# Substitutions in a minibinder against a PqqD family protein

The target, a PqqD family protein from Pseudomonadota: MDSAMDWDIRPRRAPEIELREVVDGFVAYDPRRDRIHFLNPTAAFVLESCDGELRAGEIPALVAAGFGLDKPPVEDVEACLATLLREGLLVTAEGSNRR

The starting minibinder, 94 residues long: SLKNGFLIISLPLDSKKFSQKNIDKLENQLAKIIIDLEKKGKEKGKTIEEVWQMALKKLKKEMGAKSKVLGQFTEDNEMGYFLHAQFLIAEANQ

The two are predicted to dock like this:
Amino acid sequence: MDSAMDWDIRPRRAPEIELREVVDGFVAYDPRRDRIHFLNPTAAFVLESCDGELRAGEIPALVAAGFGLDKPPVEDVEACLATLLREGLLVTAEGSNRR
Amino acid sequence: SLKNGFLIISLPLDSKKFSQKNIDKLENQLAKIIIDLEKKGKEKGKTIEEVWQMALKKLKKEMGAKSKVLGQFTEDNEMGYFLHAQFLIAEANQ
């Protein structure tokens, strides 16, 4: 929970992911990893906000604005982003920057 | 509320066994779990973890799959909760 997110990364949806709207959420099919993911609307909003141009640190404010929240949900967005990255739904150029 | 929290449920999928019709069935079962989580989370002060464990037991029984919970629970706070669960769908052994 206290692991540092690199809020300056610019994540983007992995191009192979097939996203489909369903009842009360979205289904993301990952044919390369043989996995299927259900995301509720807020998790899907985070995934769709990742266009490769926004820094991860900008996303909590977008969630707050998009869902009418008084405070940016920084910790929950961090956990969501970390999961999306770990599952391969998001990719970054972070590995490239290390070289 | 639960609808405003972050929820990700991840399942392994054997692409040779999953058609669009099977995906539709899975989507319906996941939707039932979400509705059940929201309903039970509002009843009698149960914690999010208790509601999640009840939903996981129901999912395992309905899917007929061996499940392994790989997830994070975020305490209900400013936004709600974050849940991530991972299941293994068992193949027929007969």

The site centred on the target strand running from D34 to L39, which paired backbone to backbone with the binder's first strand. On one side, binder F6 and I8 lay against the target helices carrying A43 and C80. On the other, the binder's first helix covered the target's sheet around V27, I36 and F38.

None of these binders was made or tested, and both structures and outcomes were computed.

## L13V

Taken alone, the L13V mutant was predicted to bind about as tightly as the starting design, which remained the current lead. In the loop after the binder's first strand, leucine had rested against target Y29, R35 and I36. Valine reached only D34 and I36 but preserved the backbone hydrogen bond to D34, so a smaller hydrophobic residue apparently sufficed.

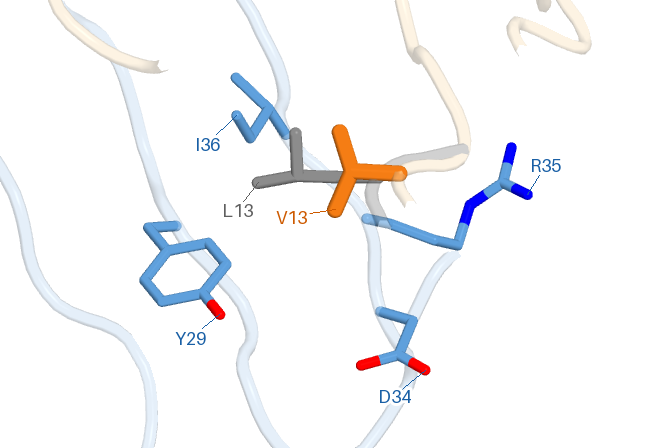
L13V beside target Y29, D34, R35 and I36, with the old side chain gray, the new one orange and target residues blue. In every panel, a dashed line is a polar contact in that particular model; only those that persist from model to model count as bonds in the text.

## L13E

The model indicated that L13E weakened the interface, and it was dropped. The mutant could not be placed reliably on the target. Since valine had been tolerated, charge was the likelier problem: a carboxylate would suit neither target I36 nor the acidic D34.

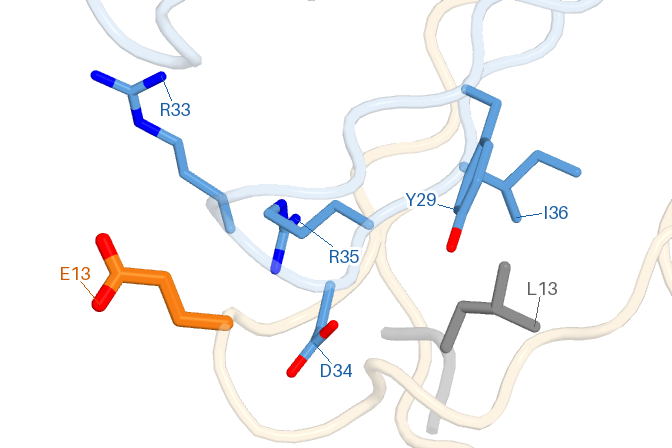
L13E overlaid on the earlier pose, with target Y29, R33, D34, R35 and I36.

## F6W

The F6W substitution greatly helped predicted binding and gave the new lead. In the binder's N-terminal loop, tryptophan retained target T42, A43, D76 and C80, exchanged V46 and V77 for A79 and T83, and hydrogen-bonded to the backbone of D76. Its broader ring and NH donor may have helped in this background, although the whole binder also shifted, bringing its L2 against target D76.

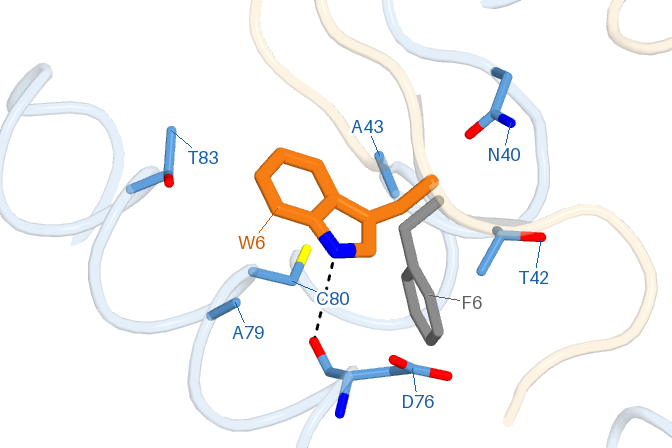
F6W among target N40, T42, A43, D76, A79, C80 and T83.

## E91Q

As a result of E91Q, much predicted affinity was lost, so glutamate stayed. This residue in the binder's fourth helix had no consistent target contact at that stage, yet removing its charge left no dependable binding pose. The contacts did not explain why.

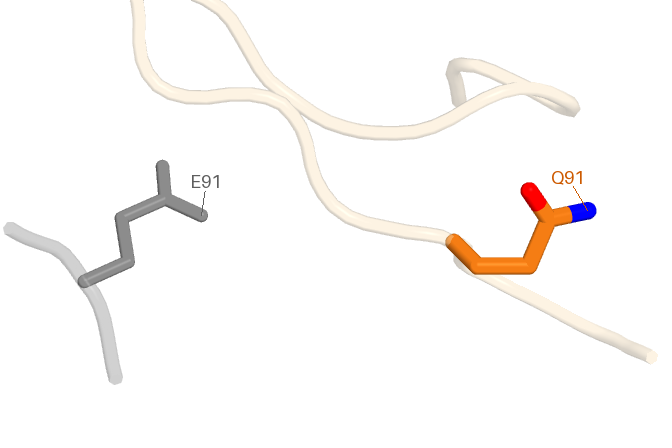
E91Q overlaid on the earlier pose, with no target residue near enough to draw.

## L7K

All told, the L7K mutant was predicted to bind far more strongly, and it became the current lead, carrying F6W with it. Leucine, just ahead of the binder's first strand, had contacted only target N40. Lysine kept the backbone hydrogen bonds there, lay along target F38 and formed a salt bridge with D24.

A long aliphatic stem with a charged tip plausibly suited an aromatic surface beside an acid. The pose moved too, and binder L2 reached target V63 and L69.

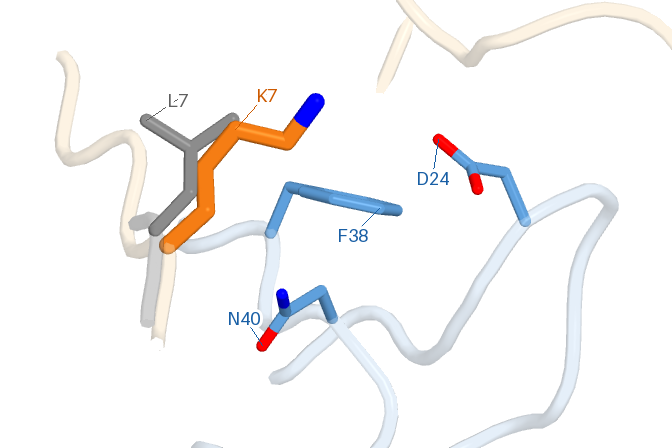
L7K with target D24, F38 and N40.

## S15V

On its own, S15V was expected to bind far less tightly than the current lead and was set aside. The binder's loop serine had hydrogen-bonded to target D34 through both backbone and side chain. Valine has no hydroxyl, which may explain why the mutant had no well-defined placement.

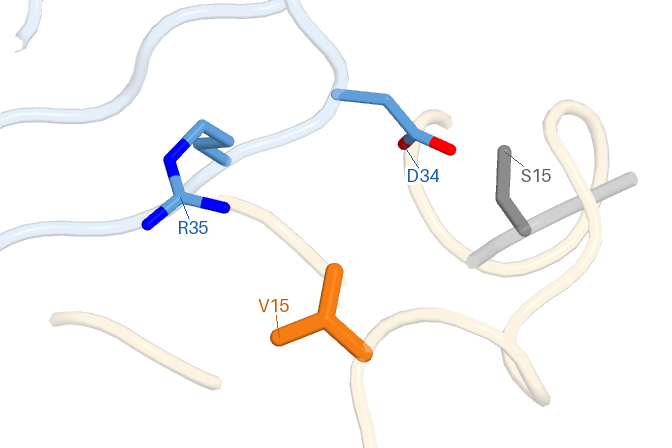
S15V overlaid on the earlier pose, near target D34 and R35.

## W6Y

According to the model, W6Y severely weakened the interface, so tryptophan was retained. Tyrosine touched target V46 and V63 but gave up A43, A79, T83 and the hydrogen bond to D76. Binder K7 also lost its salt bridge. The hydroxyl may have been poorly accommodated in this largely nonpolar pocket.

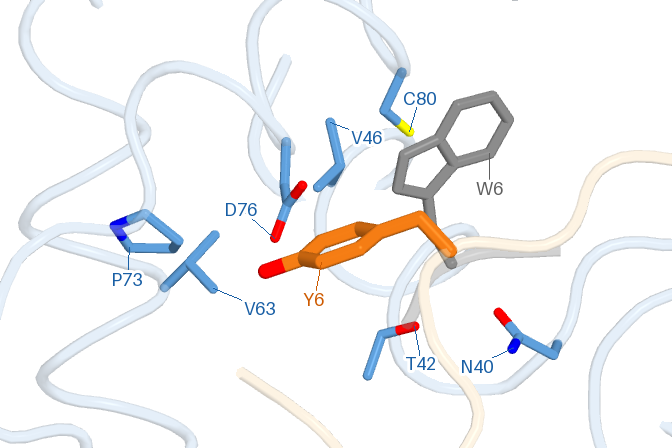
W6Y among target N40, T42, V46, V63, P73, D76 and C80.

## E43F

The E43F substitution was roughly neutral for predicted binding and was not adopted. Either side chain in this binder loop leaned on target V23, so the ring found no new partner. Binder K7 lost its bridge to target D24 here too, suggesting that this loss alone need not be costly.

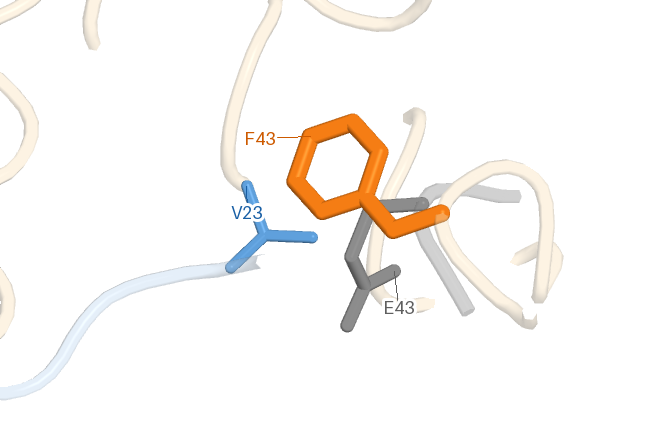
E43F beside target V23.

## L2M

With L2M, predicted affinity fell sharply, and the current lead stood. Near the binder's N-terminus, leucine had nestled among target T42, V63, L69 and P73, whereas methionine only grazed D76 in a shifted pose. Both are hydrophobic, so leucine's branched shape probably mattered.

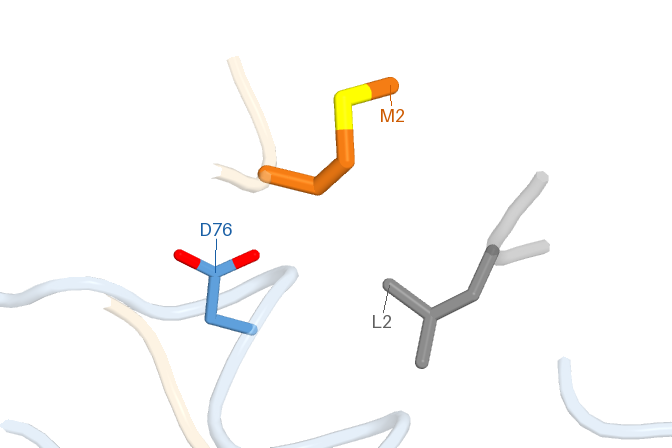
L2M near target D76, with the old binder overlaid on the new pose.

## L11R

Overall, the L11R mutant bound far more weakly in the model and was discarded. Both residues made the same backbone hydrogen bond from the binder's strand to target I36, so the local contacts offered no explanation. The losses lay elsewhere, as binder L2, K7 and S10 parted from target V63, D24 and E87, respectively.

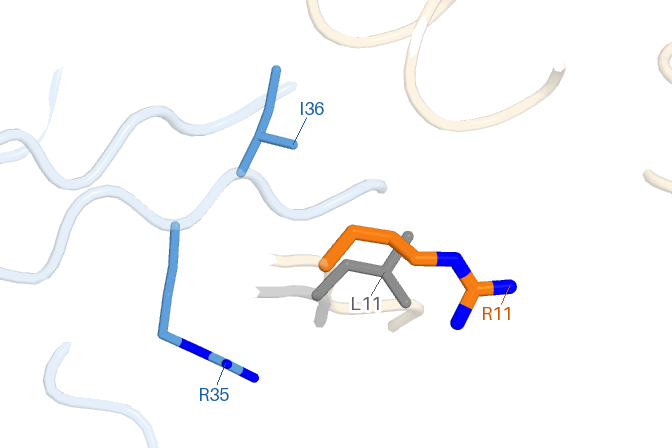
L11R alongside target R35 and I36.

## W6F

Taken alone, the W6F reversion was predicted to bind about as tightly as the current lead, which kept tryptophan. Phenylalanine lacked the hydrogen bond to target D76 and traded A43, A79 and T83 for V46, V63, P73 and V77.

Tryptophan's large earlier advantage was therefore not seen once binder K7 was present. The comparison also pointed to the hydroxyl as tyrosine's liability, since the same ring without it was tolerated.

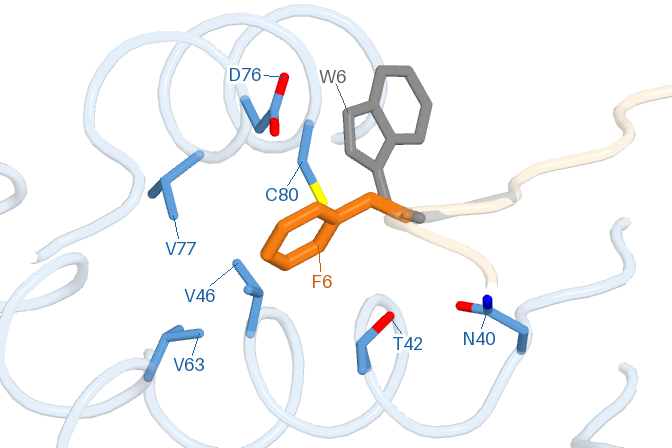
W6F among target N40, T42, V46, V63, D76, V77 and C80.

## L2E

The model had L2E weakening the interface greatly, and it went no further. Glutamate made no lasting contact with the target patch that leucine had occupied, presumably because a charge was unwelcome beside V63, L69 and P73. Binder W6 also lost target A79, T83 and its hydrogen bond to D76.

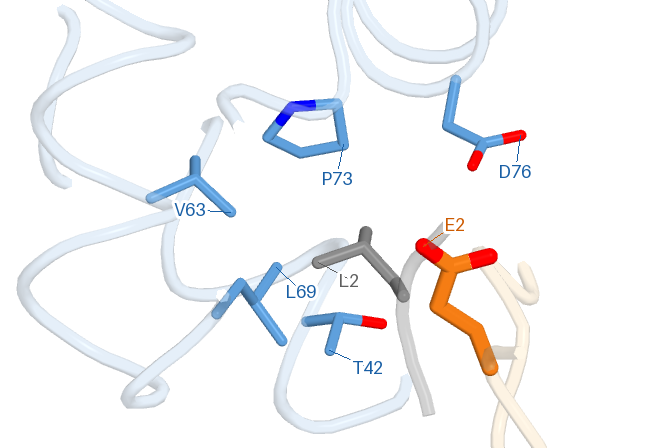
L2E with target T42, V63, L69, P73 and D76.

## Q94W

The Q94W substitution badly hurt predicted binding and was rejected. The binder's C-terminal glutamine had rested on target R20, while the mutant yielded no trustworthy pose. Tryptophan can stack on arginine, but its bulk may not have fitted here.

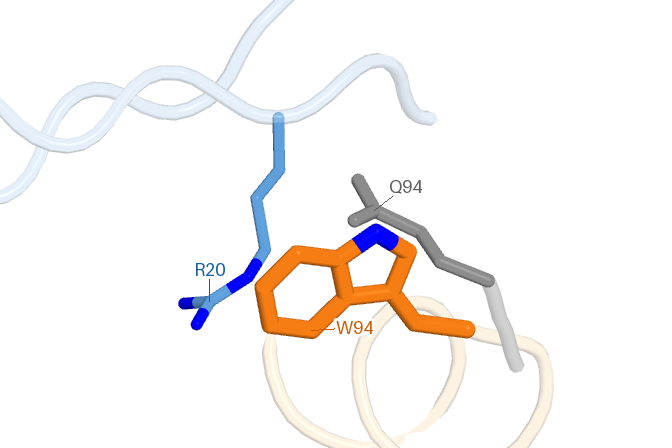
Q94W near target R20.

## G80P

As a result of G80P, predicted affinity was lost, and glycine stayed. Both residues only brushed target I36, and little else changed beyond binder L2 leaving target V63 and binder G5 bonding to target T42. Proline may have strained the binder's fourth helix, though the contacts did not establish that.

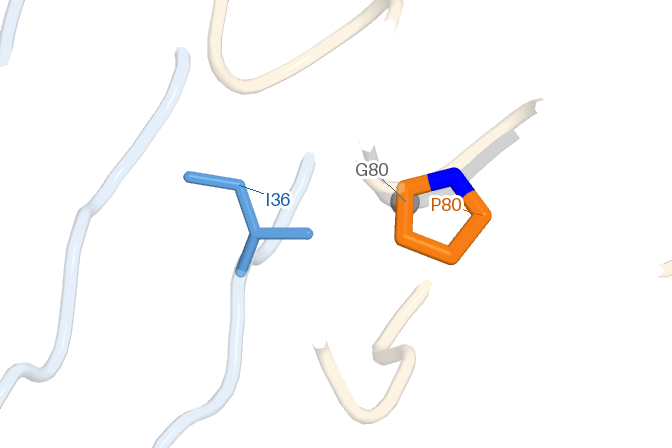
G80P near target I36.

## L2H

All told, the L2H mutant was expected to bind much more weakly, so leucine remained. Histidine found no stable hold on the target, the pose shifted, and binder D14 came close to the like-charged target D34. As with methionine and glutamate, the result suggested that the patch around target L69 needed both leucine's shape and its nonpolar character.

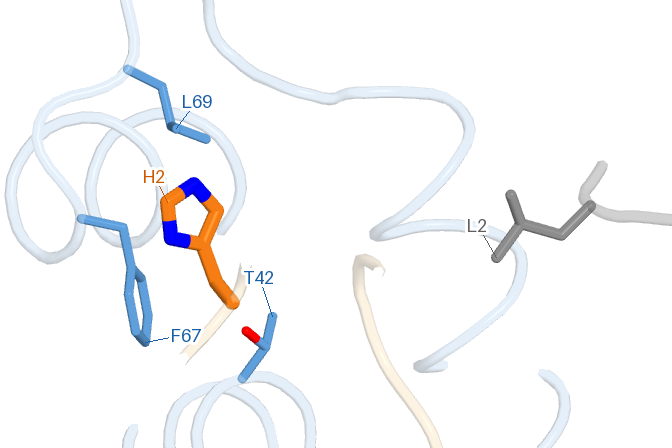
L2H with target T42, F67 and L69, the old binder overlaid on the new pose.

## P12E

By itself, P12E was predicted to bind far less tightly than the current lead and was not kept. Proline in the binder's first strand had only skimmed target D34 and R35. Glutamate gained a salt bridge to R35, but the binder moved, its K7 losing target D24 and its I9 and S10 losing their packing against target F38 and H37. Proline may have been holding the strand in a useful shape.

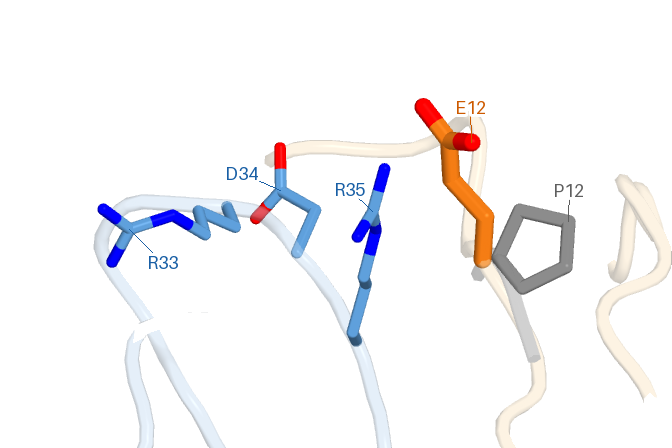
P12E beside target R33, D34 and R35.

## V51A

In the model, V51A left the interface about as strong, and the current lead was unchanged. Valine in the binder's second helix had sat against target V23, which alanine scarcely reached. That contact seemed to contribute little.

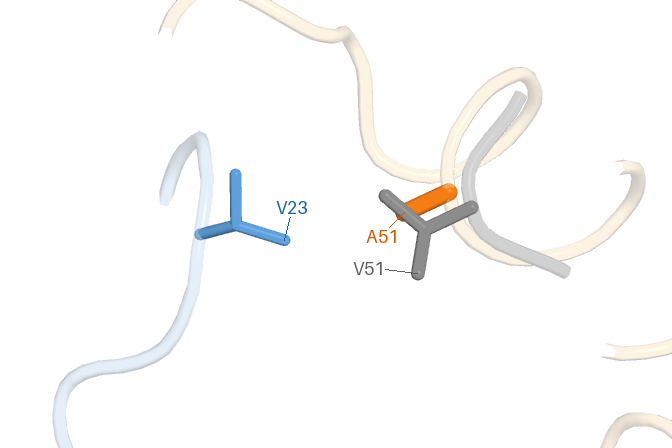
V51A beside target V23.

## I9V

The I9V substitution hurt predicted binding severely and was not carried forward. Valine maintained the binder strand's backbone hydrogen bond with target F38 but lost isoleucine's packing against that residue. The pose shifted, loosening binder L2 and K7, so a single methylene may have helped seat the whole N-terminal segment.

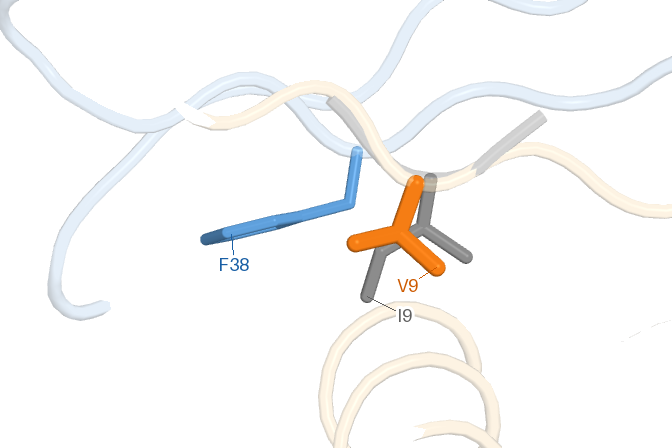
I9V alongside target F38.

## Q86I

Overall, the Q86I mutant was computed to bind far more weakly, and glutamine was retained. From the binder's fourth helix, glutamine had contacted target V22, whereas isoleucine met I36 in an altered pose. Binder F82 and I89 gained hydrophobic contacts, but these apparently did not offset a rearrangement that separated binder K7 from target D24 and broke the hydrogen bond from binder D14 to target D34.

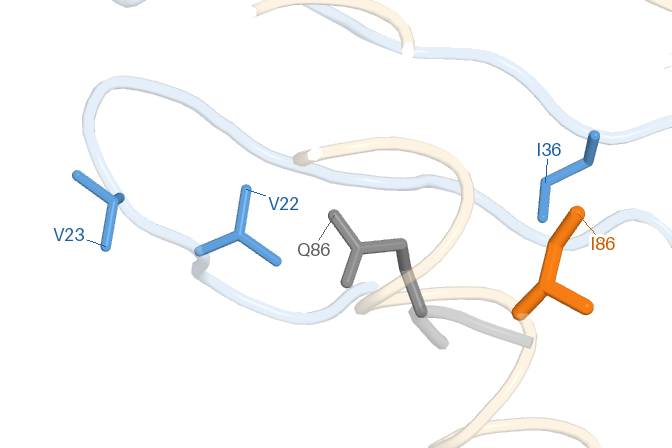
Q86I with target V22, V23 and I36.

## The final design: F6W and L7K

The best design carried F6W and L7K and was predicted to bind far better than the start, with a confidently modelled interface.

Its sequence: SLKNGWKIISLPLDSKKFSQKNIDKLENQLAKIIIDLEKKGKEKGKTIEEVWQMALKKLKKEMGAKSKVLGQFTEDNEMGYFLHAQFLIAEANQ

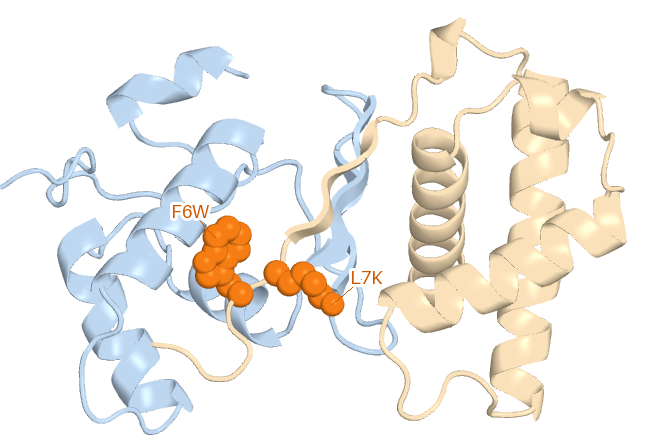
The final complex, with the target pale blue, the binder pale orange and the substituted W6 and K7 side chains as orange spheres.

## What this target wants from a binder

The predictions favored an extended binder segment whose backbone paired with target N40, F38, I36 and D34, anchored at its N-terminal end by side chains. Leucine at binder position 2 suited the target's V63 and L69 patch, and tryptophan or phenylalanine at 6 fitted between the target helices. Lysine at 7 reached target D24, while isoleucine at 9 covered F38.

Further along the binder, the predictions favored L11, P12, leucine or valine at 13, and serine at 15 to hydrogen-bond with target D34. In the final pose, the binder's fourth helix covered the target sheet through L83, H84 and F87, which were never varied, and binder E91 formed a salt bridge with target R20. Binder G80, Q86, E91 and Q94 each fared better than the one alternative tried, while positions 43 and 51 tolerated change.

The predictions argued against tyrosine at binder position 6, replacing L2, shortening I9, and introducing arginine at 11 or glutamate at 12 or 13. They also cautioned against judging a substitution by its own new contacts, since an added salt bridge or hydrophobic contact could come with a poorer fit across the rest of the interface.